# Substitutions in a nanobody directed at a ribonuclease P protein

The target is the protein component of ribonuclease P, the enzyme that trims the 5′ leader from precursor tRNA, here from a Fermentibacteria bacterium. The site spans helices, strands and loops, and mixes many arginines and lysines with aromatic side chains.

Target sequence: MPEDARAGSVSYPKLNHRTLKKLNRRWQFEKLFRKGGYFRGKVLKARYSRNSLGCLRLGFSVSAKKGNAVKRNLFRRRLKQYSVEKEQKTGFDAVILPTVKLDAVVYREMISDMEKLCLLVENGAEES

Starting nanobody (VHH) sequence: QVQLQESGGGLVQAGGSLRLSCAASGSDISDYFVGWYRQAPGKLRELVAAILVDGGTEYADSVKGRFTISRDNAKNTVYLQMNSLKAEDTAVYYCNALDIDGEPPPDYWGQGTQVTVSS

Here is the predicted structure of the unmutated complex.
């Protein structure tokens, strides 16, 4: 029963001044790509920057060469689910890219990469 | 790695339309974050419109509703359709392709095409 498959996009209005904005504006992506920190894991990489929102905002850049639409959507959904469930003390924005074709993305490695990124931001270490 | 050639600029009356083309060679343009920038005399170069690898688009407030960026992967070309042109749109328009997989991400510029909007 694939009802509420949109549950991955559920945004609870915890702060009501404005709806919390997703990382979806191109000037946000351009800033991250040009000035953001760099993280490289086994199956994903990211450009990131700390934010003042106290939460993790993910954007995605996934080429059609990496996989078909179904695989690209699954990649995005899994990472969005992670970001919603992750308790992250230091908020940050990140644009996520796969480093391999999506057929080669092992779920445990994807989550491990995200944990490493989150730890990197929490410790304040810059990507080297 | 990618070479960009802009075309389609010229002189046009206010209220008119132009379509700019950014033809890419050497690489597949769909792998890049592509932006149209413009620079008027004495001003800084500014982002006008962008199209991401996944097809998402963004526009400067000053052109929303008038300009449309698009990509034709078969022709390896990104377009900027400019409608309802104003004198303030007069500038050299540049295409930029950002290789988001690079470390640091390299970007590539075309040589620009002049757009002049007369009253």
């Amino acid at each position: 029963m694939p009802e509420d498959a949109r549950a991955g996009s559920v945004s609870y209005p915890k702060l009501n001044h404005r709806t919390l904005k997703k990382l979806n504006r191109r000037w946000q992506f351009e800033k991250l790509f040009r000035k953001g920190g760099y993280f490289r894991g086994k199956v994903l990489k990211a450009r990131y920057s700390r934010n003042s929102l106290g939460c993790l905002r993910l954007g995605f850049s996934v080429s059609a060469k990496k996989g078909n639409a179904v695989k690209r959507n699954l990649f995005r959904r899994r990472l969005k689910q992670y970001s919603v469930e992750k308790e992250q003390k230091t908020g940050f924005d990140a644009v996520i890219l796969p480093t391999v074709k999506l057929d080669a993305v092992v779920y445990r490695e994807m989550i491990s990469d995200m944990e490493k990124l989150c730890l990197l931001v929490e410790n304040g270490a810059e990507e080297s | 790695q990618v070479q960009l050639q802009e075309s389609g600029g010229g002189l046009v009356q206010a209220g008119g339309s132009l379509r700019l083309s950014c033809a890419a060679s050497g690489s597949d343009i769909s792998d890049y974050f592509v932006g149209w920038y413009r620079q008027a005399p004495g001003k800084l170069r500014e982002l006008v419109a962008a199209i991401l690898v996944d097809g998402g688009t963004e526009y400067a407030d000053s052109v929303k509703g008038r300009f449309t960026i698009s990509r034709d992967n078969a022709k390896n070309t990104v377009y900027l359709q400019m409608n309802s042109l104003k004198a303030e749109d007069t500038a050299v328009y540049y295409c930029n392709a950002l290789d988001i997989d690079g470390e640091p991400p390299p970007d590539y510029w075309g040589q620009g095409t002049q757009v002049t909007v007369s009253s």

Numbering is sequential along each chain and follows no antibody scheme. All structures and outcomes come from computational prediction, not from an assay. Each design is compared with the parent sequence, the best one up to that point. Substitutions are always in the binder, and target residues are identified as such.

## Design 1: G56S

For this binder, G56S is predicted to hinder binding. G56 in CDR2 only grazes target R26, and the serine variant cannot be placed reliably on the target. The loop may need glycine's small size or backbone freedom. The starting sequence remains the parent.

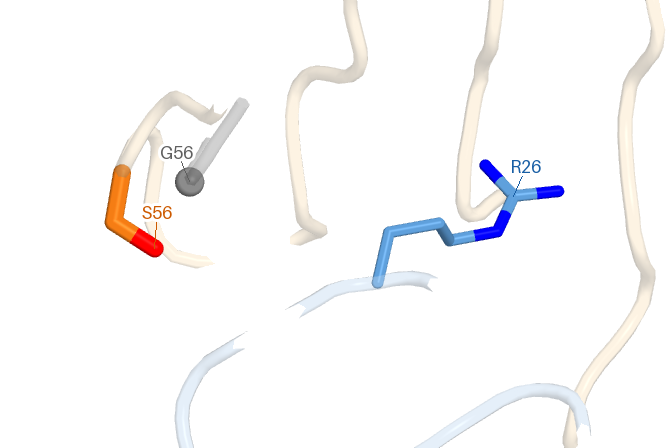
G56S beside target R26, with the old residue in gray, the new one in orange and the target in blue. Dashes in these pictures mark polar contacts in a single prediction; a bond that most other predictions lack is treated as absent in the text.

## Design 2: L52N, E58D and D101E

The predicted affinity class for L52N, E58D and D101E is greatly improved. In CDR2, L52 lies against target R26 and F29, whereas N52 keeps the F29 contact and hydrogen-bonds to target S61 and the F60 backbone. The shorter D58 preserves the packing on target R25, R26 and W27 and the R25 salt bridge, and adds a hydrogen bond to the R26 backbone. In CDR3, E101 retains the salt bridge to target K45 and gains a backbone hydrogen bond with it.

The added hydrogen bonds plausibly explain the gain, although no substitution can be credited alone. All three are carried forward.

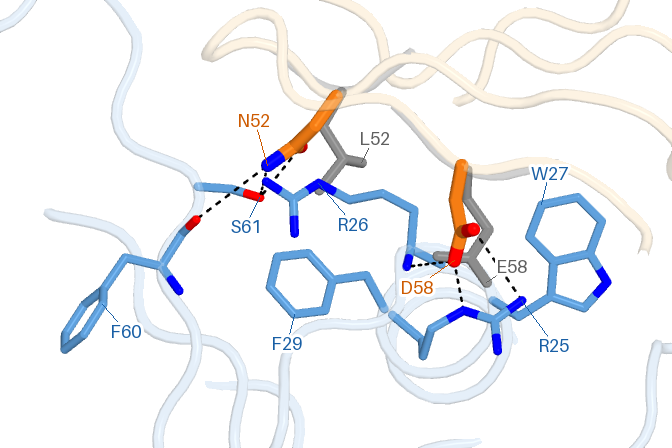
E58D and L52N among target R25, R26, W27, F29, F60 and S61, with the old binder laid onto the new pose.

## Design 3: D31L, A50N and N96W

In summary, D31L, A50N and N96W are a predicted setback. L31 in CDR1 still touches target K65 but cannot form the aspartate's salt bridge. N50 in CDR2 makes no stable contact where alanine grazed target R26 and W27. W96 in CDR3 trades a hydrogen bond to target R34 for packing against target E30. The lost polar pairings may be responsible, and the parent is kept.

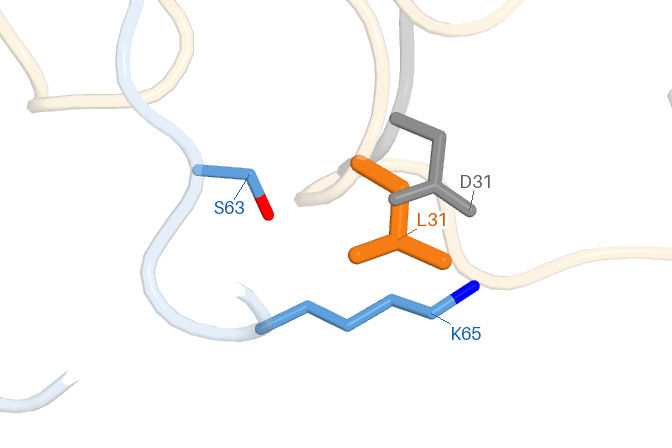
D31L near target S63 and K65.

## Design 4: N52T, D58N and E103M

The N52T, D58N and E103M variant is predicted to be a far worse binder than the parent sequence. No dependable binding geometry emerges. The substitutions remove the charges that pair D58 with target R25 and CDR3 residue E103 with target R40 and K45, as well as the asparagine bonded to target F60 and S61. Any of these losses could contribute, and the design is discarded.

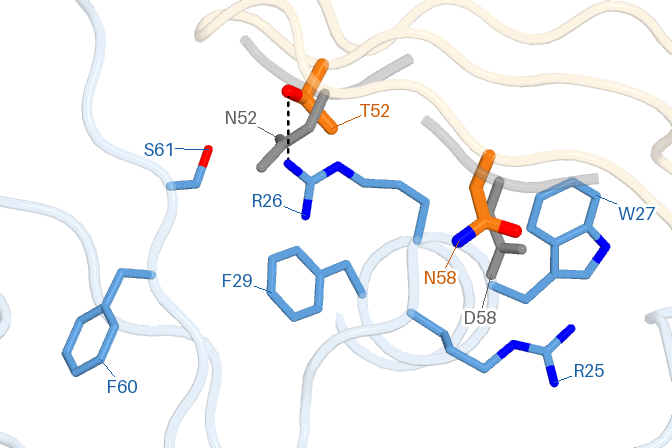
D58N and N52T with target R25, R26, W27, F29, F60 and S61.

## Design 5: I100Y

For this binder, I100Y is expected to hinder binding. Both isoleucine and tyrosine at this CDR3 position rest on target F33 and L97, so the local contacts do not explain the result. Binder L47 loses its contact with target E30, suggesting that the larger ring disturbs the fit elsewhere. I100 stays.

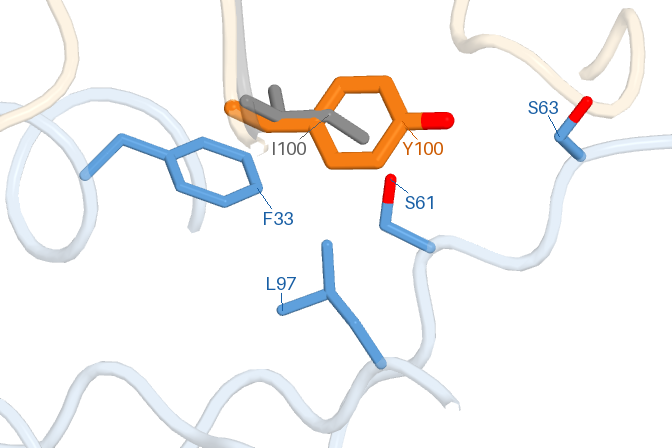
I100Y with target F33, S61, S63 and L97.

## Design 6: D28A, G56D and N96P

The computed affinity class for D28A, G56D and N96P is severely compromised. The binder's placement becomes uncertain. In the parent, D28 in CDR1 pairs with target K65, G56 skims target R26, and N96 hydrogen-bonds to target R34. Alanine and proline cannot supply those polar side-chain contacts, and replacing glycine or introducing proline may strain the backbone. None is retained.

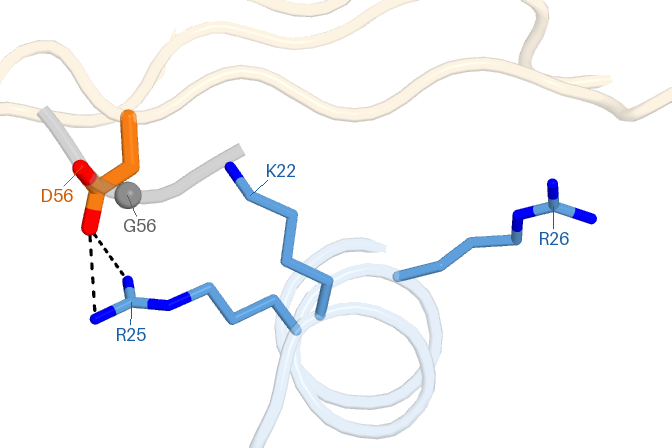
G56D near target K22, R25 and R26.

## Design 7: I29V, I100V and G102K

Taken together, I29V, I100V and G102K are a predicted improvement. Position 29 in CDR1 has no stable target contact before or after. V100 covers target F33 and L97 as isoleucine did, and K102 in CDR3 just reaches target K45, where glycine had no lasting contact. Some interactions disappear, including the N52 bond to the target F60 backbone, so the contacts offer no clear explanation. This design becomes the parent sequence.

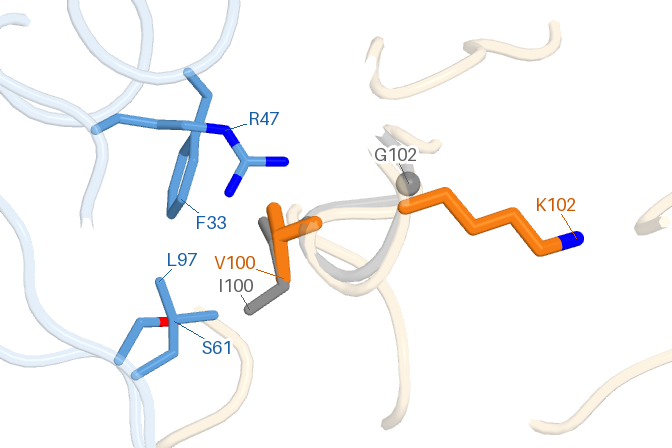
I100V and G102K with target F33, R47, S61 and L97.

## Design 8: K102M

The K102M variant is predicted to be about as good a binder as the parent sequence. Methionine gives up the lysine's marginal contact with target K45 and makes no stable replacement, suggesting that charge here matters little. K102 is kept.

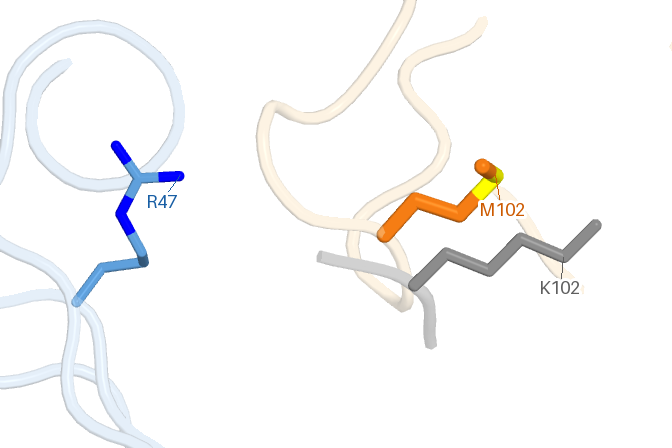
K102M near target R47.

## Design 9: D54M, D58S and D107P

For this binder, D54M, D58S and D107P are predicted to hinder binding severely. In the parent, D54 and D58 in CDR2 form salt bridges with target R26 and R25, respectively, and D107 in CDR3 pairs with target R34. The variant has no reliable docking position, plausibly because it lacks these counter-charges to a basic surface. The parent stands.

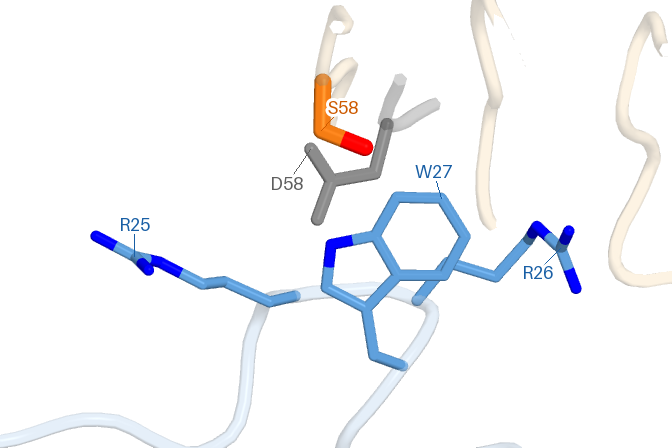
D58S beside target R25, R26 and W27.

## Design 10: D54E, G56A and T57S

The modelled affinity class for D54E, G56A and T57S is compromised. The longer E54 leaves target R26 for a salt bridge with target R76 and a hydrogen bond to the V62 backbone. Positions 56 and 57 still only brush target R26. Binder N52 and Y59 lose their hydrogen bonds to target S61 and R25, so the new contacts may come at the expense of the CDR2 fit. The parent is unchanged.

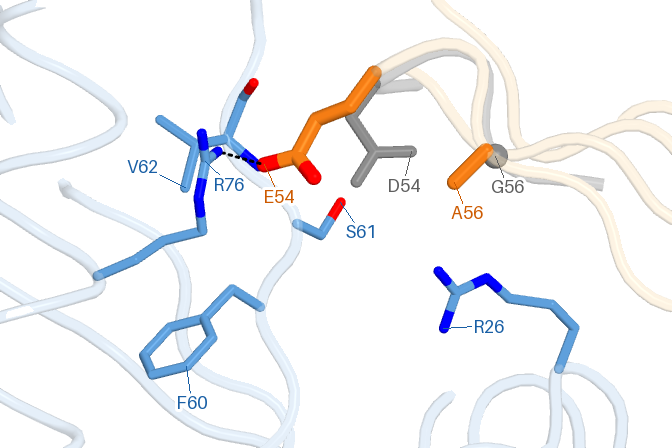
D54E and G56A with target R26, F60, S61, V62 and R76.

## Design 11: F33L, P105F and D107S

Overall, F33L, P105F and D107S are a large predicted setback. The binder shifts on the target. Its CDR1 residue F33 had contacted target R26, E30 and F33, whereas L33 engages target R26 and F29. In CDR3, F105 packs against target F33, Y38 and R47, where proline made only light contact, but S107 loses the salt bridge to target R34. The added aromatic packing apparently cannot offset the other changes, and the design is dropped.

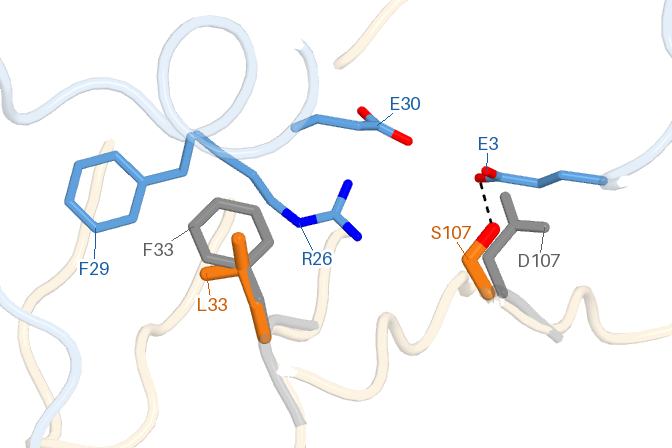
F33L and D107S with target E3, R26, F29 and E30, with the old binder superposed on the new pose.

## Design 12: D54I

The D54I variant is expected to bind far less well than the parent sequence. The salt bridge to target R26 gives way to glancing contacts with target F60, V62 and R76, and binder N52 loses its hydrogen bond to target S61. A branched hydrophobic residue seems poorly suited to a position near these arginines. D54 is retained.

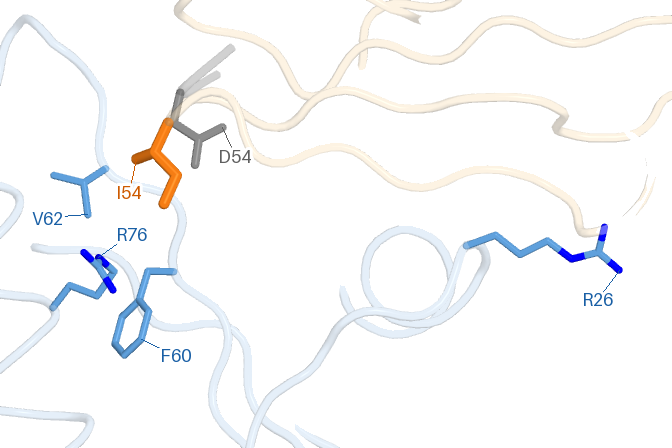
D54I among target R26, F60, V62 and R76.

## Design 13: V100D

For this binder, V100D is predicted to hinder binding greatly. Aspartate still lies on target F33 and L97 and adds a hydrogen bond to target S61, but placing a charge against this hydrophobic patch probably carries a desolvation cost. Binder D58 also loses its salt bridge to target R25. V100 stays.

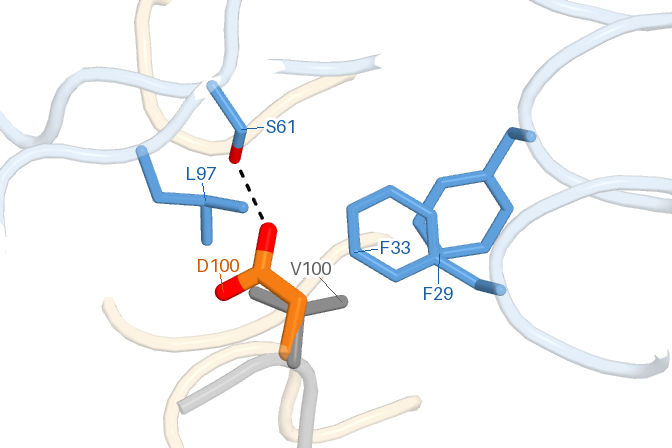
V100D with target F29, F33, S61 and L97.

## Design 14: N52Y, V53L and D58E

The predicted affinity class for N52Y, V53L and D58E is strongly compromised. The binder changes position, with Y52 bonding to the backbone of target R25 and R26 instead of to target S61. L53 loosens the valine's packing on target S61 and S63. E58 keeps only packing on target R26, losing the R25 salt bridge and W27 contact. The larger side chains may crowd CDR2, and none is carried forward.

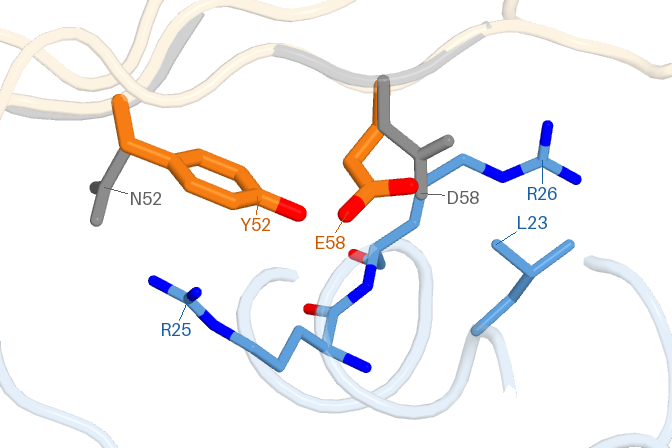
D58E and N52Y near target L23, R25 and R26, with the old binder overlaid on the new pose.

## Design 15: A50V

In summary, A50V is a predicted improvement. Alanine scarcely reaches target R26, whereas valine packs against both target R26 and W27, probably filling a small gap. Binder N52 regains its bond to the target F60 backbone, and binder F33 exchanges contact with target R26 for target F29. The substitution is kept.

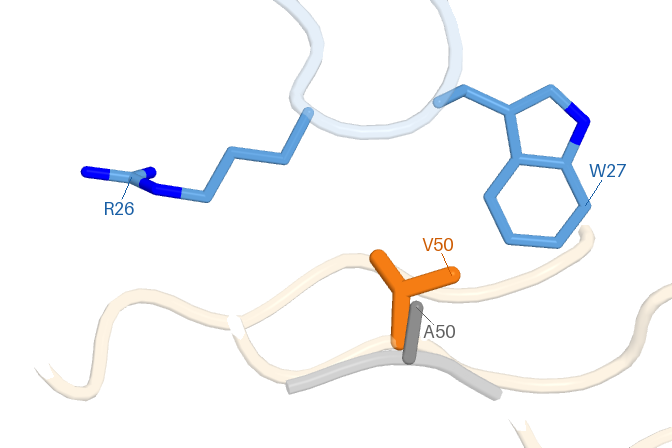
A50V beside target R26 and W27.

## Combined design: I29V, A50V, L52N, E58D, I100V, D101E and G102K

Design 15 is the best overall. Its interface is modelled with confidence, and it is predicted to bind far better than the starting nanobody.

Final sequence: QVQLQESGGGLVQAGGSLRLSCAASGSDVSDYFVGWYRQAPGKLRELVAVINVDGGTDYADSVKGRFTISRDNAKNTVYLQMNSLKAEDTAVYYCNALDVEKEPPPDYWGQGTQVTVSS

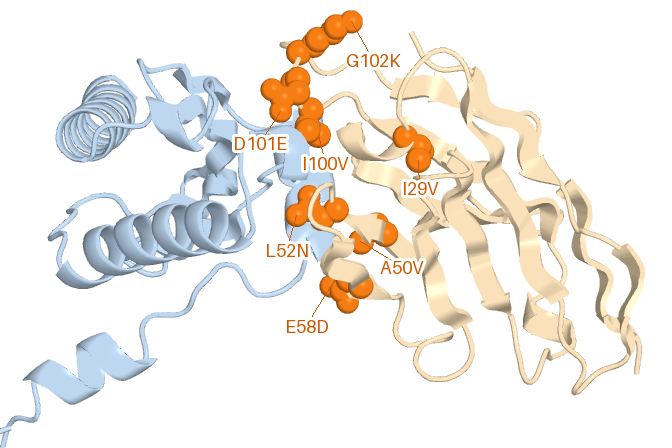
The final complex, with the target in pale blue, the binder in pale orange and the side chains that differ from the start as orange spheres.

The predictions favor a binder that meets this basic surface with acidic side chains: D28 and D31 at target K65, D58 at target R25, E101 at target K45 and K66, E103 at target R47, and D107 at target R34. Most were varied only in combination, so their individual weights are uncertain. Aspartate is also favored at binder position 54, although its salt bridge to target R26 is not among the final contacts.

Compact residues appear to suit the rest of the interface. N52 and D58 hydrogen-bond to the target backbone, while small hydrophobic side chains fit position 50, against target R26 and W27, and position 100, against target F33 and L97. Binder F33 supplies aromatic packing, and position 102 tolerates lysine or methionine. The predictions disfavor removing the interface acids, replacing G56, enlarging positions 52, 53 and 58 together, and placing aspartate or tyrosine at position 100.